# Side-chain replacements in a minibinder against a DUF86 domain-containing protein

The target is a DUF86 domain-containing protein.

Target sequence: MFNEVYQYSLETILEHIKVCNKRFSEIKEPSDFIATEYGHILLDAIVTRLQAVGENLKNIFRKHTILEEKYPEIEWNKIIRFRDFISHHYEMLDYEIVFEIGKNHLPKLQTVIEEELKRCSNV

Starting minibinder sequence: SEEEEFKDIVEFYNEFYGINLDPDEVARRALELARESGGELTPQEALMRLLRELRREYEEASQ

Computed backbone of the complex, before any changes:
Amino acid sequence: MFNEVYQYSLETILEHIKVCNKRFSEIKEPSDFIATEYGHILLDAIVTRLQAVGENLKNIFRKHTILEEKYPEIEWNKIIRFRDFISHHYEMLDYEIVFEIGKNHLPKLQTVIEEELKRCSNV
Amino acid sequence: SEEEEFKDIVEFYNEFYGINLDPDEVARRALELARESGGELTPQEALMRLLRELRREYEEASQ
């Protein structure tokens, strides 16, 4: 029932999330993103990866509705809408939103993507 | 328009934080704040400051 495009999209999303988590691990509070030049670099790098996550999720949801039905606890629209927001309003980037995504949304998302990939490998 | 863009941003903010700011009112207030600043704040900077303050107030009132 799974196809290679779906699995590759999930694997790509997971890789981006893992990179985000590594970079985010150095951030204790939202203001750390703007306190130093290094914080700004981390912010930009994280946002780039979040855009890729959102784009890949949007592509999956265009073809498949199963993720949203299976994992209703994930606020899928927040990640996808964030990607759309950045594509139209990059100058309005709110580092507090990036912090919220990294702290409260990415860990849950990682768990779900890993669970779904496990199911792909069992077929 | 800039006002329409600002309304879209307020709507995103509402959805993201689960709050209920008035997009028309906030957009207009942000443009007014920028004008009142005499050029010290761009409209975008005014909007972002306003959104941060209103979100903080909303969260404090909900606790």

Every structure and effect on binding described here is a computed prediction, plausible perhaps, but not measured.

## Round 1: I9→V

Binder I9, in helix 1, rests against target F85, H89 and M92. Shortening it to valine is computed to be favorable, and I9→V enters the working design. V9 reaches the same residues, while binder E5 and F6 gain contact with target M92. The smaller side chain may let the helix settle closer to the target.

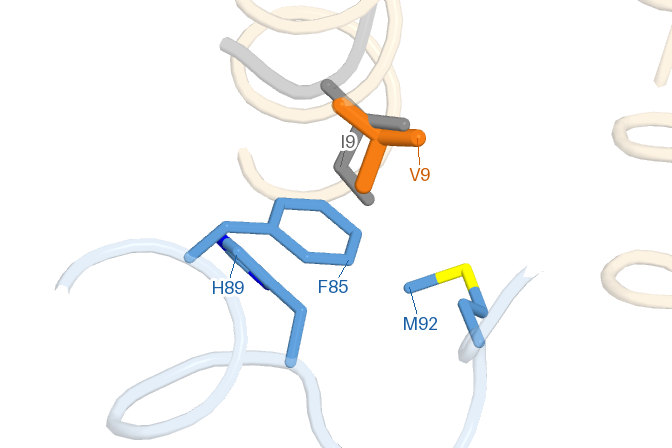
I9→V, with the old side chain in gray, the new one in orange and target F85, H89 and M92 in blue. Here and below, any dashes link polar atoms that lie close in one sampled model; the text counts only contacts that most of the models share.

## Round 2: R52→Y

Binder R52, in helix 3, forms salt bridges with target D94 and E96. With tyrosine here, the variant comes out behind in the prediction, so R52 stays. Y52 makes no lasting contact with the target, probably because a neutral ring cannot replace a flexible, positive side chain beside these carboxylates.

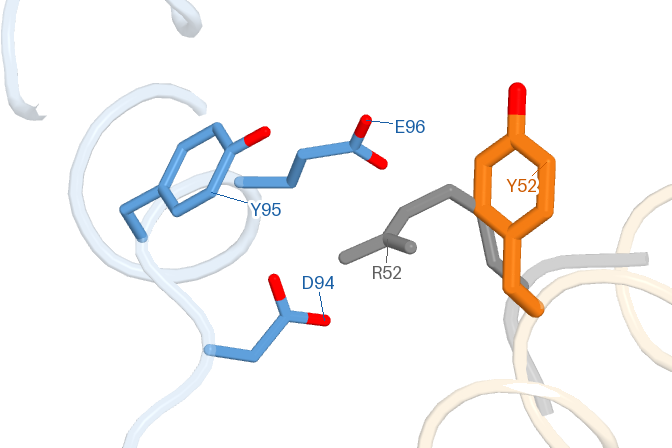
R52→Y with target D94, Y95 and E96.

## Round 3: F12→W

Binder F12, in helix 1, nestles among target R81, F82, F85 and I97. The tryptophan variant is predicted to bind more weakly and is dropped. W12 keeps those neighbors and adds a hydrogen bond to the R81 backbone, but binder E15 no longer lies against R81. The larger ring may fit the site less well, at a cost that the new bond does not repay.

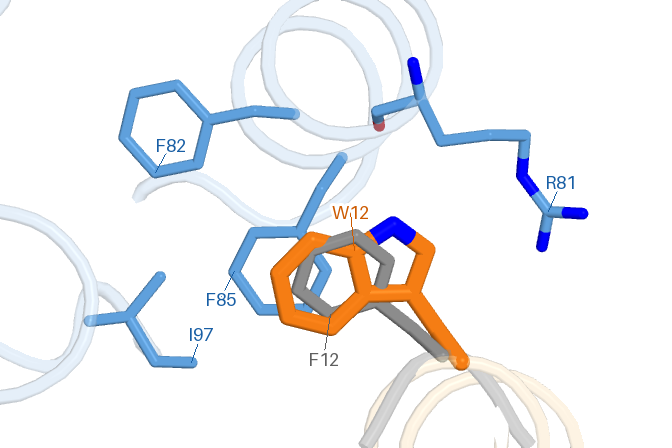
F12→W with target R81, F82, F85 and I97.

## Round 4: F16→N and Q44→W

Binder F16, in helix 1, touches target K78, I97, E100 and I101 and has a backbone hydrogen bond with K78; binder Q44, in helix 3, touches target M92. Together the replacements are predicted to be severely damaging, and neither is kept. The binder can no longer be placed reliably on the target. Loss of the F16 ring is a plausible cause, but the added bulk at position 44 could also contribute.

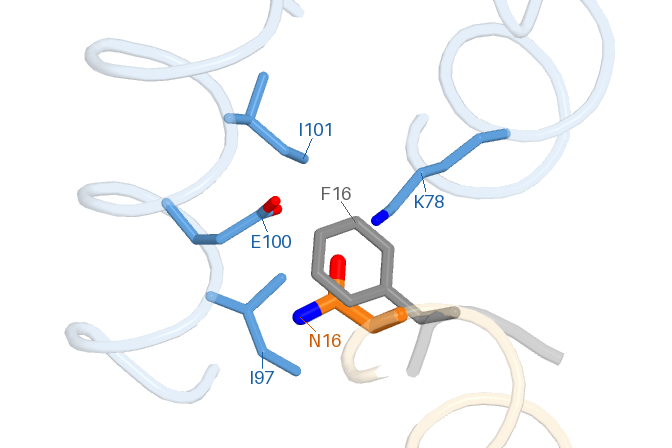
F16→N with target K78, I97, E100 and I101.

## Round 5: Y13→R and F16→H

Binder Y13, in helix 1, hydrogen-bonds to target D94 and lies against D94 and I97, while binder F16 covers target K78, I97, E100 and I101. The pair of replacements is computed to be unfavorable and is set aside. R13 forms a salt bridge with D94 but leaves I97. H16 retains I97 and hydrogen-bonds to E100, but loses K78 and I101. The new polar interactions apparently fail to offset the lost nonpolar contact, though neither replacement can be blamed alone.

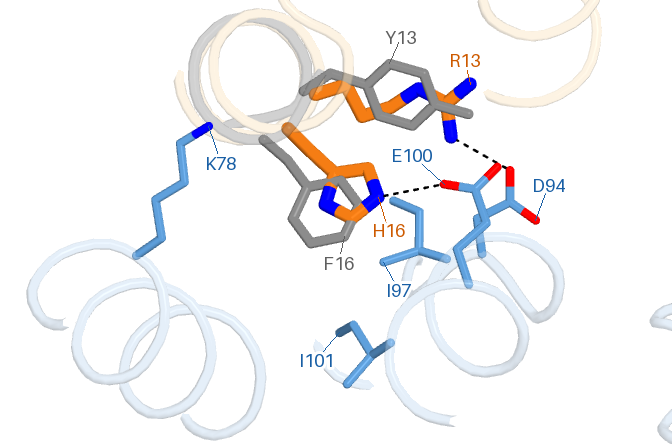
Y13→R and F16→H with target K78, D94, I97, E100 and I101.

## Round 6: V9→L and R56→T

Binder V9 meets target F85, H89 and M92, whereas binder R56, in helix 3, has no consistent partner on the target. The double variant comes out far behind in the prediction and is discarded. L9 loses H89, and the hydrogen bonds from binder E5 to target H89 and binder Y13 to target D94 disappear. Leucine branches farther from the backbone than valine or isoleucine and may displace helix 1, although an effect of T56, also out of contact, cannot be excluded.

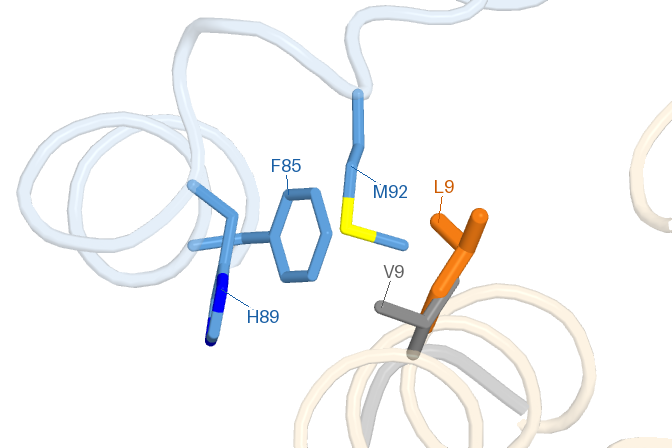
V9→L with target F85, H89 and M92.

## Round 7: F12→E

Glutamate replaces the binder ring that sits among target R81, F82, F85 and I97. The change is computed to be strongly unfavorable, and F12 remains. No dependable bound arrangement emerges. Although glutamate could in principle pair with R81, burying its charge in this largely nonpolar site is probably costly.

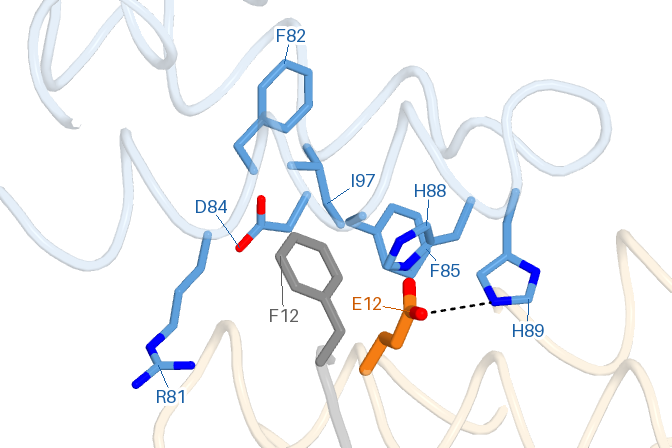
F12→E with target R81, F82, D84, F85, H88, H89 and I97.

## Round 8: F12→L

Binder F12 becomes leucine, offering an aliphatic side chain to target R81, F82, F85 and I97. This variant is predicted to bind far more weakly and is not kept. Its position on the target is again uncertain. Taken with the tryptophan and glutamate results, this suggests that the site needs the size and flat shape of a phenyl ring as well as its hydrophobicity.

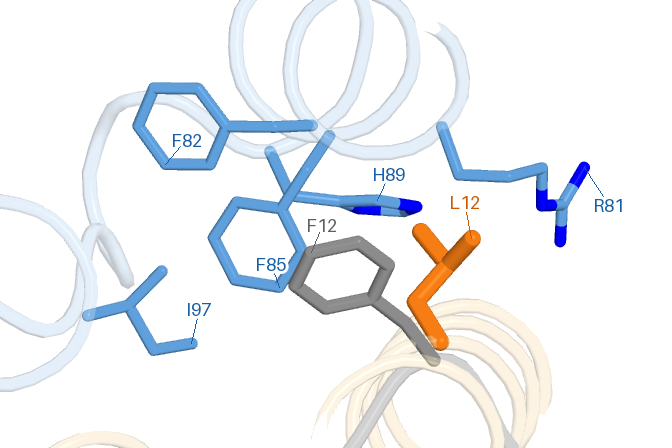
F12→L with target R81, F82, F85, H89 and I97.

## Round 9: Y17→W

Binder Y17, in helix 1, touches only target I97. Tryptophan is predicted to be advantageous and joins the working design. W17 keeps I97 and extends to target E96 and E100. The broader ring likely covers more of the target helix, including the nonpolar stems of these glutamates.

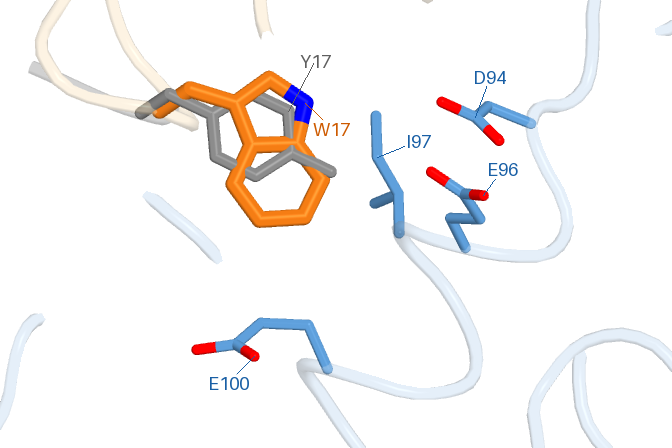
Y17→W with target D94, E96, I97 and E100.

## Round 10: V9→Q

Glutamine takes the place of binder V9 against target F85, H89 and M92. The replacement is predicted to be highly damaging, so valine stays. Q9 touches F85 and M92 but not H89. Binder E5 loses its hydrogen bond to H89, and both E5 and binder F6 part from M92. A longer polar side chain may undo the close approach that valine allows.

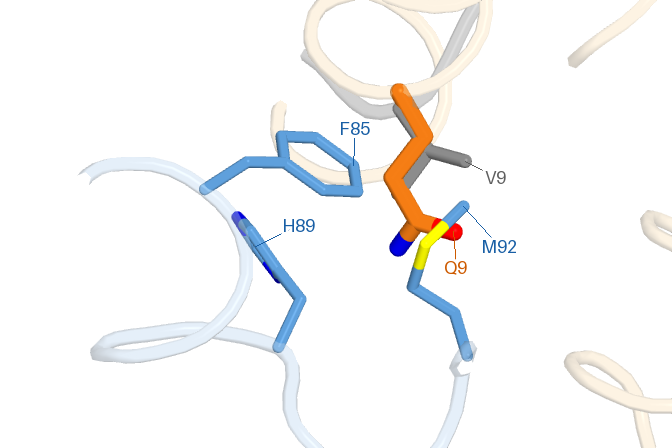
V9→Q with target F85, H89 and M92.

## Round 11: V9→T and M48→L

Binder V9 contacts target F85, H89 and M92, and binder M48, in helix 3, contacts target M92 and D94. The double variant comes out ahead in the prediction, and both replacements are carried forward. T9 retains F85 and M92, and L48 retains M92. Target E96 loses its contact with binder W17 and its salt bridge with binder R52. These losses do not explain the gain, and neither replacement can be credited alone, though threonine does preserve the compact, branched shape of valine.

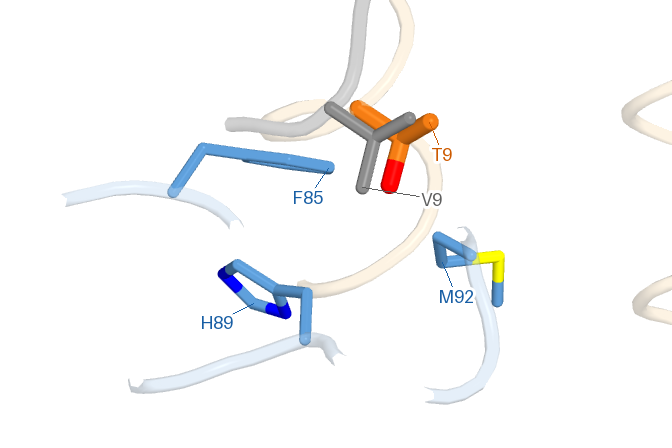
V9→T with target F85, H89 and M92.

## Round 12: Q44→N

Binder Q44, which leans on target M92, is shortened to asparagine. Predicted binding is essentially unchanged, and the working design keeps Q44. N44 still reaches M92, which suggests that either amide length serves.

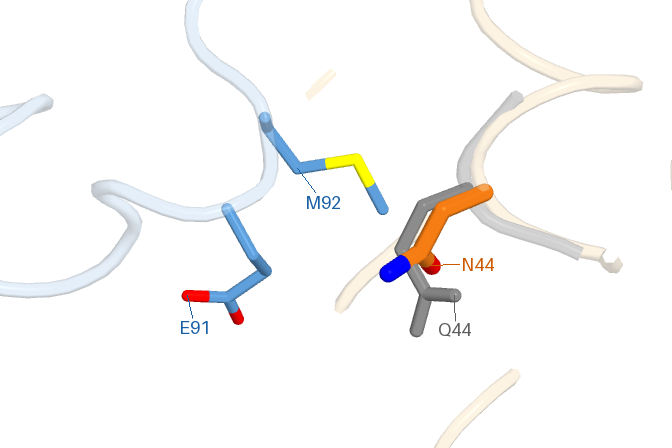
Q44→N with target E91 and M92.

## Round 13: E5→I

Binder E5, in helix 1, now lies against target H89 without a hydrogen bond. Isoleucine is predicted to be tolerated, with no clear gain, and is not adopted. I5 also touches H89, so this contact does not seem to depend on charge.

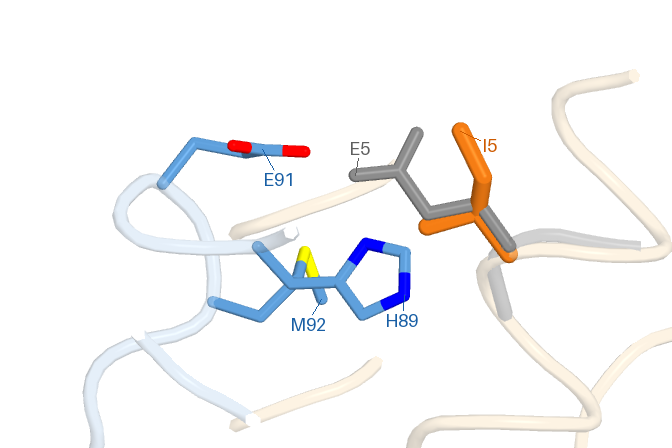
E5→I with target H89, E91 and M92.

## Round 14: S62→N

Binder S62 sits at the end of helix 3, away from the target. Asparagine is computed to be neutral, and serine stays. N62 is likewise out of contact, which probably accounts for the lack of effect.

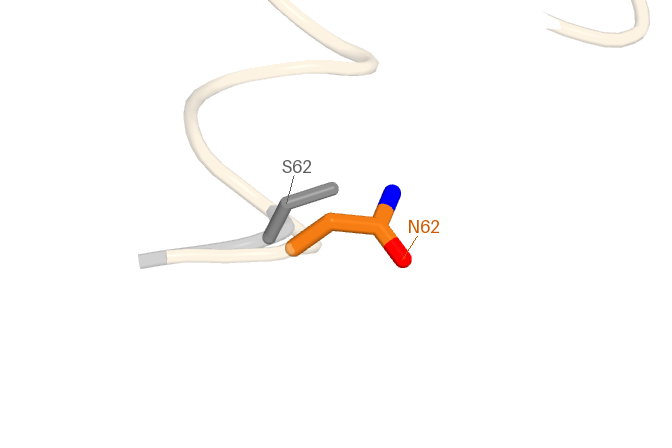
S62→N, with no target residue near enough to be drawn.

## Round 15: L48→E

Binder L48 makes a nonpolar contact with target M92. The glutamate variant is predicted to bind much more weakly and is rejected. E48 has no stable target contact. Target E96 trades a salt bridge with binder R56, present in the working design, for one with binder R52, and binder E5 comes near the like charge of target E91. The likely cost is lost packing, combined with a negative charge facing an already acidic loop.

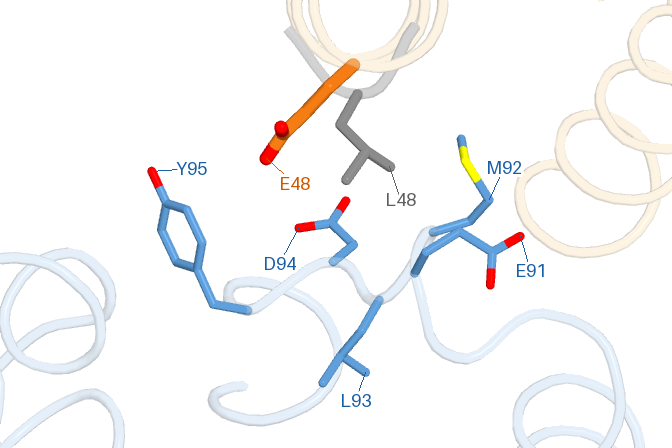
L48→E with target E91, M92, L93, D94 and Y95.

## Round 16: W17→K

Binder W17 lies across target I97 and E100. Lysine is computed to be very unfavorable here, so tryptophan is retained. K17 forms a salt bridge with E100, and binder R52 regains one with target E96, but position 17 no longer covers I97. Exposed charge pairs appear to be a poor substitute for a broad aromatic surface.

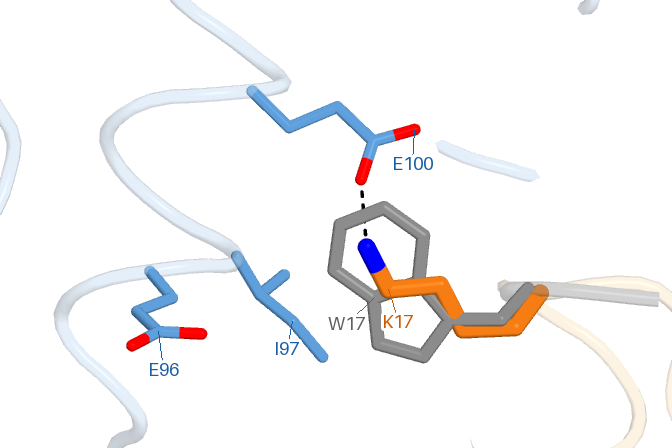
W17→K with target E96, I97 and E100.

## Round 17: Y13→Q

Binder Y13 hydrogen-bonds to target D94 and rests against D94 and I97. The glutamine variant is predicted to bind more tightly and becomes the working design. Q13 keeps the hydrogen bond without the ring's packing, and binder W17 regains contact with target E96. The slimmer side chain may preserve the useful polar interaction while leaving more room for W17, one helical turn away.

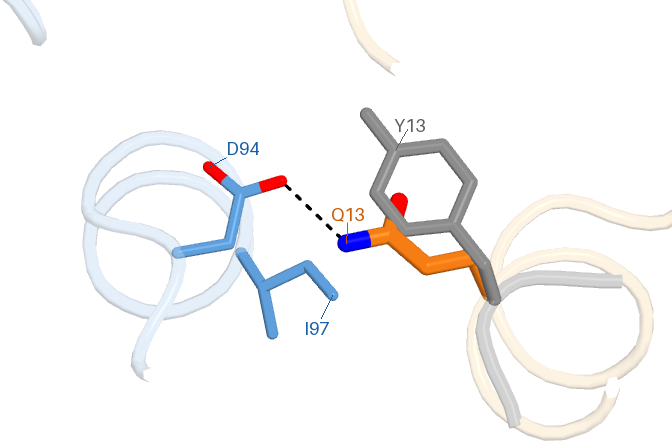
Y13→Q with target D94 and I97.

## Round 18: Q44→N

Binder Q44, still touching target M92, becomes asparagine again, now with Q13 in the binder. The variant comes out about level in the prediction, and Q44 stays. N44 keeps M92 and adds a hydrogen bond to target E91, which perhaps gains little because water competes for the same groups.

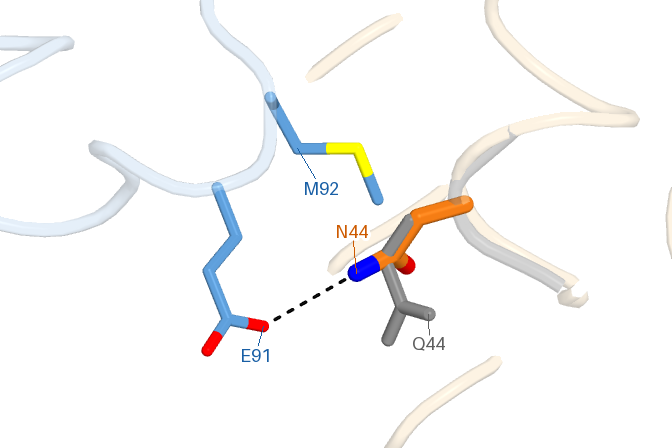
Q44→N with target E91 and M92.

## Round 19: E53→Q

Binder E53, in helix 3, has no persistent contact with the target. Glutamine is predicted to be tolerated without benefit and is not carried forward. Q53 does not engage the target either, so the charge here seems to matter little.

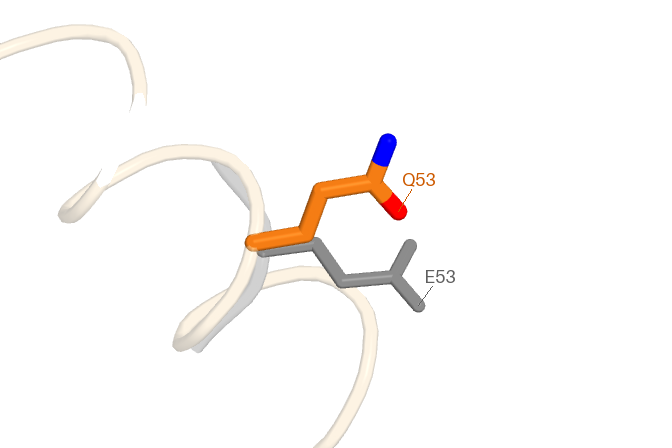
E53→Q, with no target residue near enough to be drawn.

## The final design

The best design is that of round 17, which differs from the start by I9→T, Y13→Q, Y17→W and M48→L. It comes out far ahead of the starting design in the prediction, and its interface is modelled with confidence.

Final sequence: SEEEEFKDTVEFQNEFWGINLDPDEVARRALELARESGGELTPQEALLRLLRELRREYEEASQ

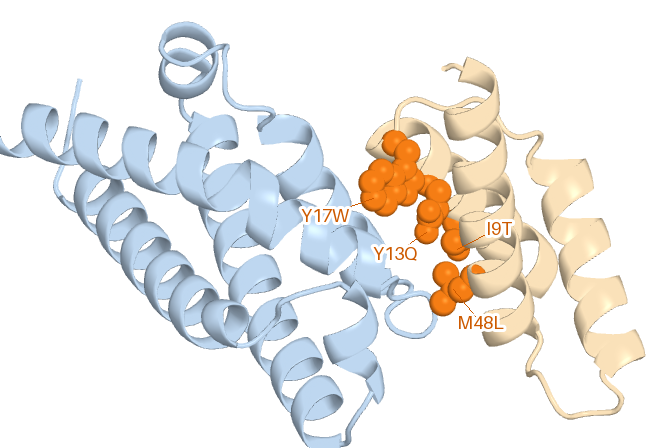
The whole final complex, with the target in pale blue, the binder in pale orange and side chains that differ from the start as orange spheres.

## What this target wants from a binder

The predictions favor an aromatic core on binder helix 1, gathered around target I97. Position 12 does best as phenylalanine, against target R81, F82 and F85, and position 17 as tryptophan, across target E96, I97 and E100. Binder F16 extends this core to target K78 and I101, although it is replaced only in combination with other changes. Beside the core, binder position 13 favors glutamine, which hydrogen-bonds to target D94 with little bulk.

Around target M92, the favored designs have a small side chain branched near the backbone, valine or threonine, at binder position 9 and a nonpolar one at position 48, supported by binder F6 and L47. Complementary charges border these contacts: binder R52 pairs with target D94, binder R55 and R56 with target E96, and binder E15 with target R81.

The predictions argue against trading the core rings for polar or charged side chains, resizing F12, placing leucine or glutamine at position 9, removing the charge of R52, or adding an acid at position 48. A new hydrogen bond or salt bridge does not by itself improve predicted binding. Binder positions 5, 44, 53 and 62 accept the single replacements tried, but show no computed gain from them.